The target is a DUF2922 domain-containing protein from Lachnospiraceae, possibly a single domain of it: MEITKRSLVLVFGTPAGKEETITISNPGESLEGTQIKAVMDTVLATGAVGEKSAVDSIVGAKYVIQQVDEVNLEQA

The starting binder is a nanobody, numbered sequentially along its chain: QVKLQQSGGGLVQPGGSLRLSCAASESISDVIAIGWYRQAPGNQRELVATILDLVGIIYADSVKGRFTISRDNAKNTVYLQMNNLEPGDTAVYYCNLNRYNPYGKRESYWGQGTQVTVSS

In silico complex, binder last:
Amino acid sequence: MEITKRSLVLVFGTPAGKEETITISNPGESLEGTQIKAVMDTVLATGAVGEKSAVDSIVGAKYVIQQVDEVNLEQA
Amino acid sequence: QVKLQQSGGGLVQPGGSLRLSCAASESISDVIAIGWYRQAPGNQRELVATILDLVGIIYADSVKGRFTISRDNAKNTVYLQMNNLEPGDTAVYYCNLNRYNPYGKRESYWGQGTQVTVSS
């Protein structure tokens, strides 16, 4: 059992009620929620996220973790 | 008050490369975010790449694999290496720096902009 990828996904809302995300593929290892919130506040203040829409709110943040458990095909 | 001095833009053919520089008048080693945005005529300003201190680096999907952001803290400078440029990369590029002041208020500073034109 091995975690092979850990991404930080920042989720923002748009005025149209849709969501836009930013994915950080190699996030820092010991981030606190307040540090992540400060970054999200900065993204809101400085401009649009995504290709076509400005964002106007924070929805949340989450880690997305990929884990691989290899199956031993020769085990009886 | 932080001043951001930009340099390095210009006219380039498709497939070409440019490096943008943004030198800050103060240390950049502990900012919240420092990076690059761009704005083409008739469009909203969009994120290109930013270093989020302690969190990671963000690239817009449209530039991922072609652009690389880096910094030299000794020179208080952030760079954007732009490779394999396309006409769609034509825009005014702005560097942006965000930090908290000693009172906990977020401060945002912008460079004056650098034109990048990719002409077919």

The target site combines a helical face from Gln35 to Thr46, strand residues such as Ile22 and Ile24, and loops carrying Gly28, Leu31 and Ala48. The starting nanobody has no dependable placement on the target. All structures and outcomes here come from computation, and none has been measured.

Problem: How would predicted binding shift with tyrosine in place of the binder's Ile57?

Solution: It would probably not shift. This CDR2 change offers an aromatic ring and a hydroxyl, but neither version docks convincingly, so Ile57 stays.

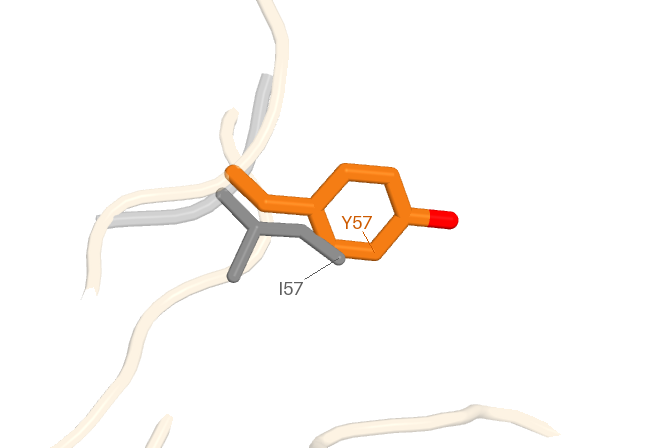
Tyrosine in place of Ile57, with no target residue near enough to draw; close-ups show old side chains gray, new ones orange and target residues blue. These views use one predicted model apiece and draw its polar contacts as dashes; the description keeps to bonds found in a majority of the models.

Problem: How does a variant with phenylalanine in place of Leu54 and methionine in place of Val55 stack up against the best design so far?

Solution: Roughly level in predicted binding. Larger hydrophobic side chains at these CDR2 positions leave the placement unresolved, and neither is kept.

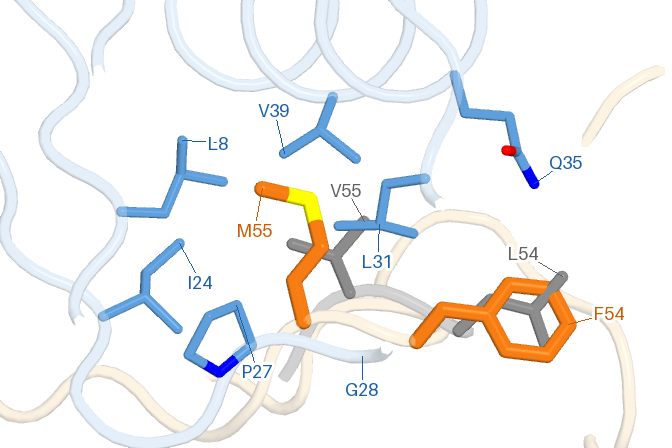
Phenylalanine at 54 and methionine at 55, with target residues including Gly28, Leu31 and Val39.

Problem: Is valine in place of Ile58 expected to reduce the binder's hold?

Solution: No, the modelled hold is about the same. Trimming one carbon from this CDR2 side chain yields no reliable contacts, and Ile58 remains.

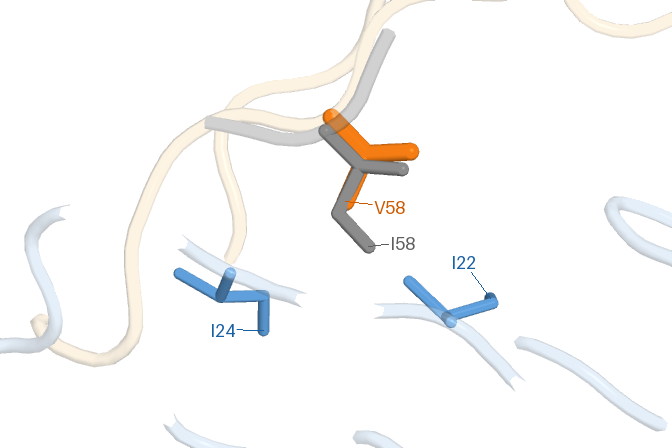
Valine in place of Ile58, with the target's Ile22 and Ile24.

Problem: With histidine in place of Val55 and glutamine in place of Arg106, would you predict a stronger or weaker binder?

Solution: Neither; it computes as comparable. CDR2 gains a polar ring and CDR3 loses a positive charge, but the docking stays uncertain. Both changes are set aside.

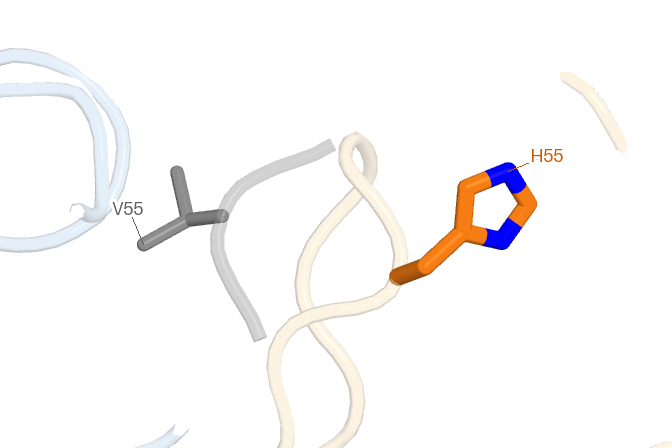
Histidine in place of Val55, with the old binder overlaid on the new pose and no target residue near enough to draw.

Problem: Is predicted binding preserved, improved or reduced with methionine in place of Ile32 and histidine in place of Leu54?

Solution: Preserved. A more flexible chain in CDR1 and a more polar one in CDR2 produce no trustworthy interface, so the starting sequence stands.

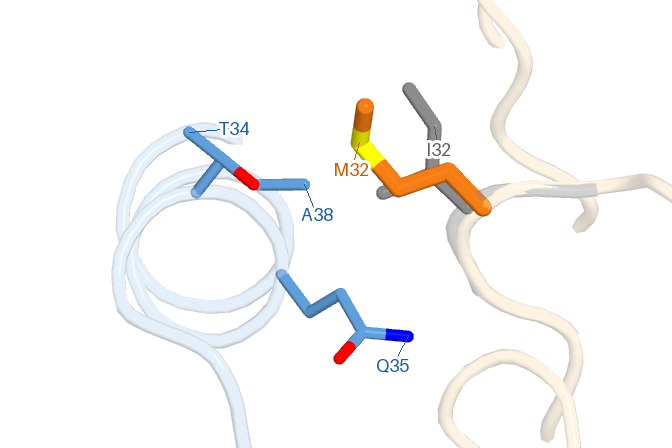
Methionine in place of Ile32, with the old binder overlaid on the new pose, beside the target's Thr34, Gln35 and Ala38.

Problem: What is the expected affinity change with valine in place of Leu52 and arginine in place of Gly56?

Solution: A predicted decrease, and both are dropped. One CDR2 side chain shrinks while a flexible glycine becomes bulky and charged. Without a settled placement before or after, contacts cannot explain the loss.

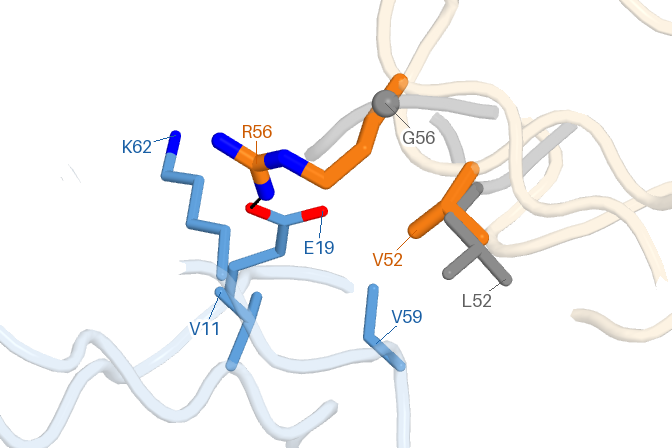
Valine at 52 and arginine at 56, with the old binder overlaid on the new pose, beside the target's Val11, Glu19, Val59 and Lys62.

Problem: How would modelled binding shift with histidine in place of Arg106?

Solution: Probably very little. Like glutamine earlier, this shorter, mostly neutral CDR3 residue leaves the docking in doubt. Arg106 stays.

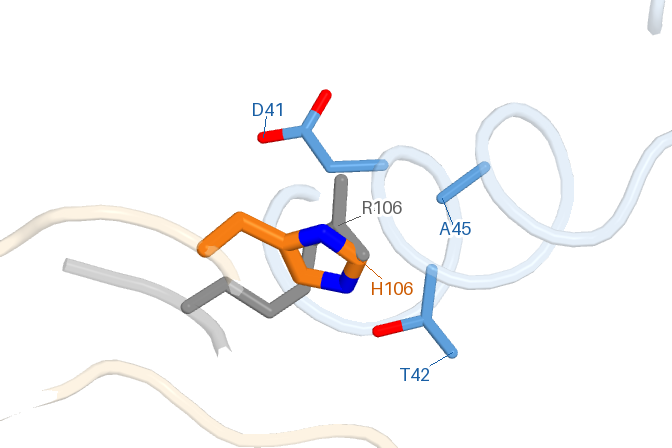
Histidine in place of Arg106, with the target's Asp41, Thr42 and Ala45.

Problem: How does a variant with phenylalanine in place of Leu52 and leucine in place of Ile58 compare with the best design so far?

Solution: It is ahead in predicted binding, and both changes carry forward. The nanobody now takes a credible position, with Phe52 against Val39 and Thr42 of the target helix and Leu58 against the strand residue Ile22. These CDR2 side chains plausibly cover a hydrophobic patch spanning helix and strand, though this round cannot divide the credit.

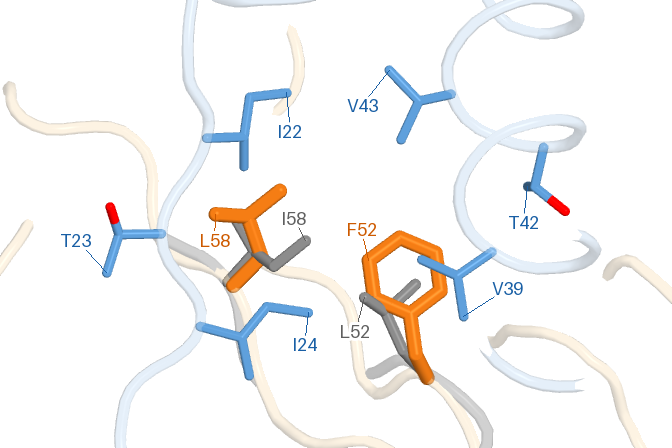
Phenylalanine at 52 and leucine at 58, with target residues including Ile22, Val39, Thr42 and Val43.

Problem: Do isoleucine in place of Val55 and proline in place of Arg106 reduce the predicted hold?

Solution: Yes, the computed hold is reduced, and the pair is discarded. The binder's Val55 rests against the target's Leu31 and Val39 and makes a backbone hydrogen bond with Gly28. Arg106 forms a salt bridge with the target's Asp41 and hydrogen bonds to Thr42 and the Ala38 backbone. Proline cannot supply those bonds, which may be why the placement becomes uncertain, but isoleucine could also contribute.

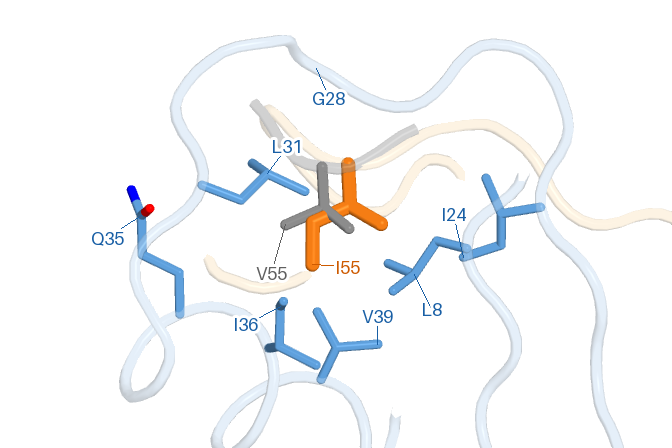
Isoleucine in place of Val55, with target residues including Gly28, Leu31 and Val39.

Problem: Would asparagine in place of Ile32 and tryptophan in place of Phe52 make a stronger or weaker binder in the model?

Solution: A much weaker one is predicted, so neither is kept. Ile32 lies against the target's Ala38, and Phe52 against Val39 and Thr42; the variant has no reliable fit. Asparagine may be too polar for its patch, tryptophan too large for its space, or both.

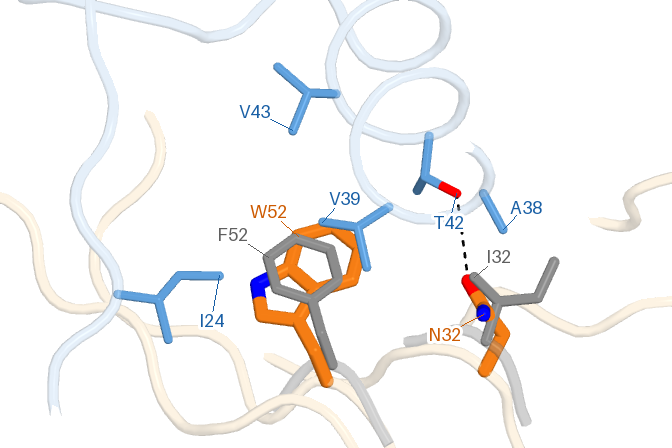
Asparagine at 32 and tryptophan at 52, with target residues including Ala38, Val39 and Thr42.

Problem: Is computed binding preserved, improved or reduced with proline in place of Gly56?

Solution: Sharply reduced in the prediction, so glycine stays. Gly56 only grazes the target's Ile24, yet this single change unsettles the whole docking. CDR2 probably needs a backbone shape that glycine allows, which also fits the earlier loss involving arginine here.

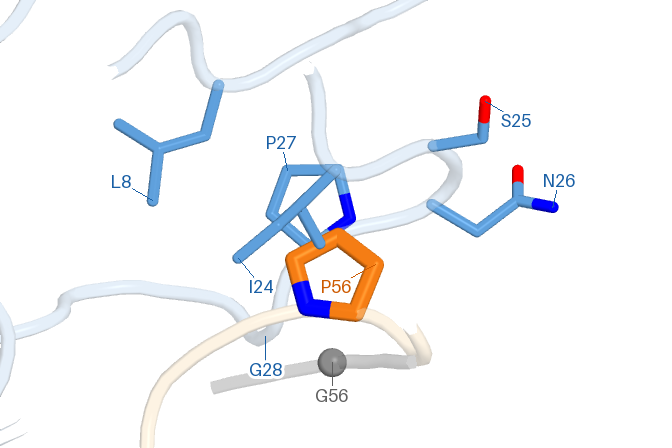
Proline in place of Gly56, with the variant overlaid on the earlier design's pose, beside the target's Leu8 and Ile24 through Gly28.

Problem: What affinity change is expected with valine in place of Leu54 and leucine in place of Val55?

Solution: A predicted decrease, and the pair is dropped. Leu54 only brushes the target's Gly28, Leu31 and Gln35, whereas Val54 sits against Leu31. Leu55 keeps valine's contacts with Leu31 and Val39 and reaches the target's Leu8 and Ile24, but loses the backbone hydrogen bond to Gly28. That bond may matter more than the added hydrophobic contact.

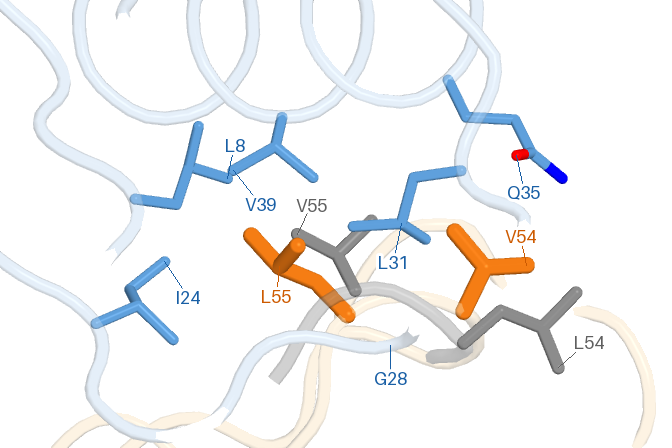
Valine at 54 and leucine at 55, with target residues including Leu8, Ile24, Gly28 and Leu31.

Problem: How would predicted binding shift with glutamate in place of Ser108?

Solution: It would probably strengthen, and Glu108 joins the best design so far. Serine at this CDR3 position has no lasting contact, while the longer glutamate hydrogen bonds to the target's Thr46. The binder's framework Leu47 also gains a backbone hydrogen bond with the target's Ala48 and contact with Val49. In exchange, the binder's Tyr37 loses its hydrogen bond to Thr46, Phe52 its contact with Thr42, and Arg106 its bond to the Ala38 backbone. The benefit likely reflects this wider resettling as well as the new side chain's reach.

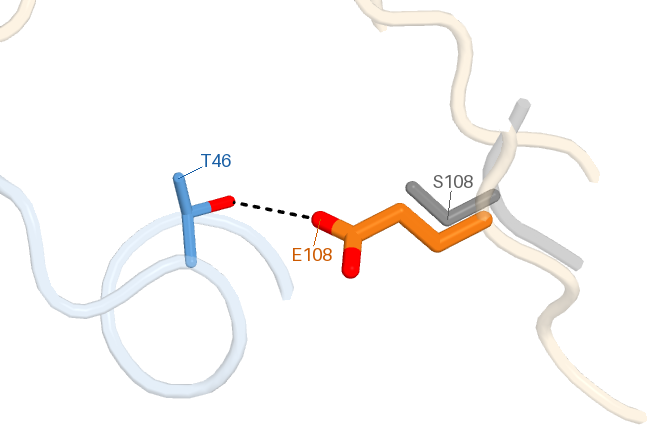
Glutamate in place of Ser108, with the target's Thr46.

Problem: How does a variant with glycine in place of Leu54 and lysine in place of Asn98 stack up against the best design so far?

Solution: Far behind in modelled binding, and it is abandoned. Leu54 lightly touches the target's Gly28, Leu31 and Gln35, while Asn98 in CDR3 nestles against Thr42. The variant has no dependable placement. Glycine may loosen CDR2, or a long, charged lysine may fit poorly against the helix.

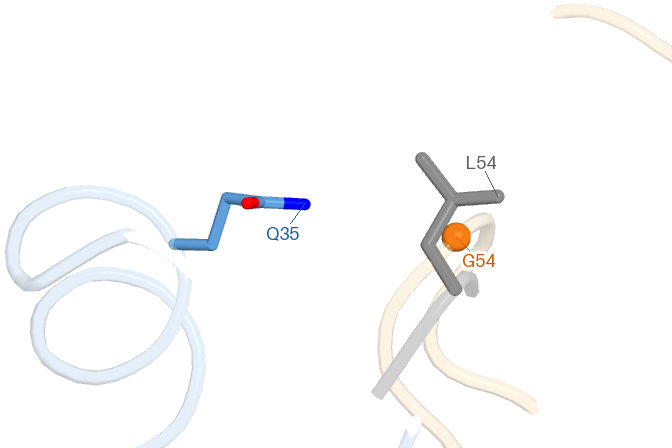
Glycine in place of Leu54, with the target's Gln35.

Problem: Are leucine in place of Phe52 and tyrosine in place of Asn98 expected to reduce the hold?

Solution: Yes, the predicted hold falls steeply, and neither is kept. Phe52 by now rests on the target's Val39 and Val43, and Asn98 on Thr42; the variant no longer docks convincingly. Leucine removes the aromatic ring, recalling the unsettled starting design, while tyrosine may crowd the helix. Either could be responsible.

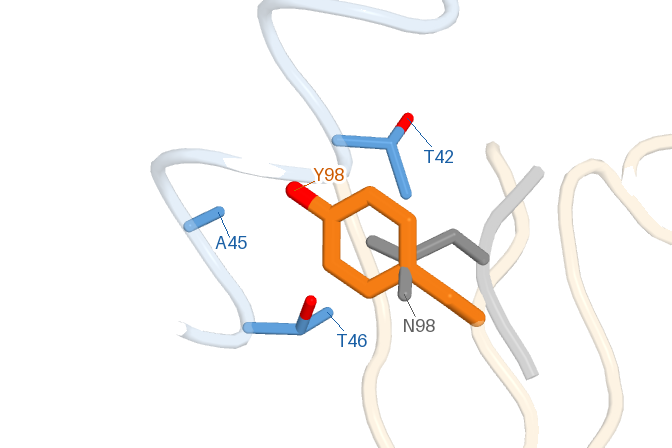
Tyrosine in place of Asn98, with the target's Thr42, Ala45 and Thr46.

Problem: With alanine in place of the binder's Val31 and glycine in place of Asp53, would you predict a stronger or weaker binder?

Solution: Stronger by prediction, and both are kept. Neither position, in CDR1 and CDR2 respectively, steadily touches the target before or after. Their neighbors gain instead: the binder's Ile32 reaches the target's Val39, and Leu54 forms a backbone hydrogen bond with Gly28. Smaller residues may let the loops settle closer, though the effects of the two changes cannot be separated.

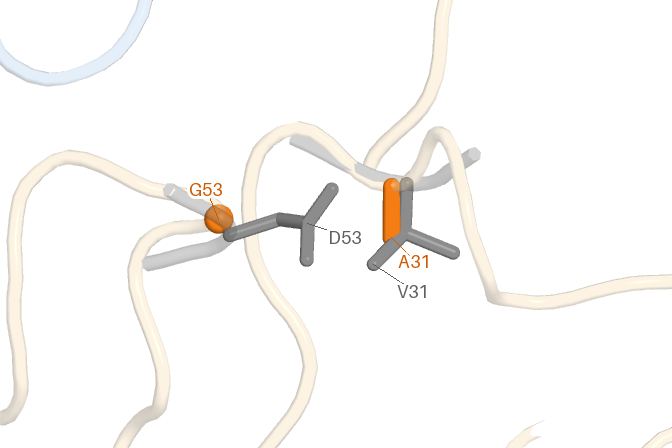
Alanine at 31 and glycine at 53, with no target residue near enough to draw.

The best design overall carries Ala31, Phe52, Gly53, Leu58 and Glu108. It is predicted to bind far better than the start, with moderate confidence in its interface: QVKLQQSGGGLVQPGGSLRLSCAASESISDAIAIGWYRQAPGNQRELVATIFGLVGILYADSVKGRFTISRDNAKNTVYLQMNNLEPGDTAVYYCNLNRYNPYGKREEYWGQGTQVTVSS

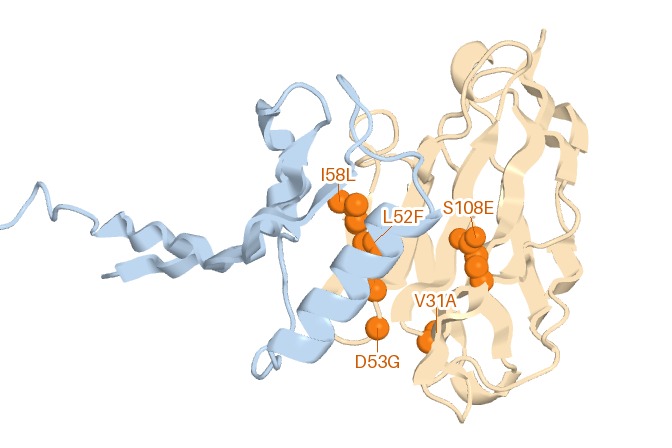
The final complex, with the target pale blue, the binder pale orange and side chains that differ from the start as orange spheres.

The predictions favor a binder that covers this target's helix and neighboring strand with well-sized hydrophobic side chains. That means phenylalanine at binder position 52 against Val39 and Val43, isoleucine at 32 against Ala38 and Val39, valine at 55 against Leu31, Gln35 and Val39, and leucine at 58 against Ile22. The binder's Asn98, Tyr100 and Arg106 add contact with Thr42 or Ala38, while its framework Tyr37 and Trp110 lie against Thr46.

Hydrogen bonds secure the edges in the model: the binder's Leu54 and Val55 backbones pair with the target's Gly28, its Leu47 backbone with Ala48, and its Glu108 with Thr46. Small residues at binder positions 31 and 53 appear helpful together, and 56 is best left as glycine.

The clearest thing to avoid is proline at 56. Paired changes also caution against resizing Phe52, making position 32 polar, enlarging Asn98, putting proline at 106, or trading the Gly28 backbone bond for extra bulk. The binder's Asp61 remains near the target's like-charged Glu51, a possible liability that no round tests.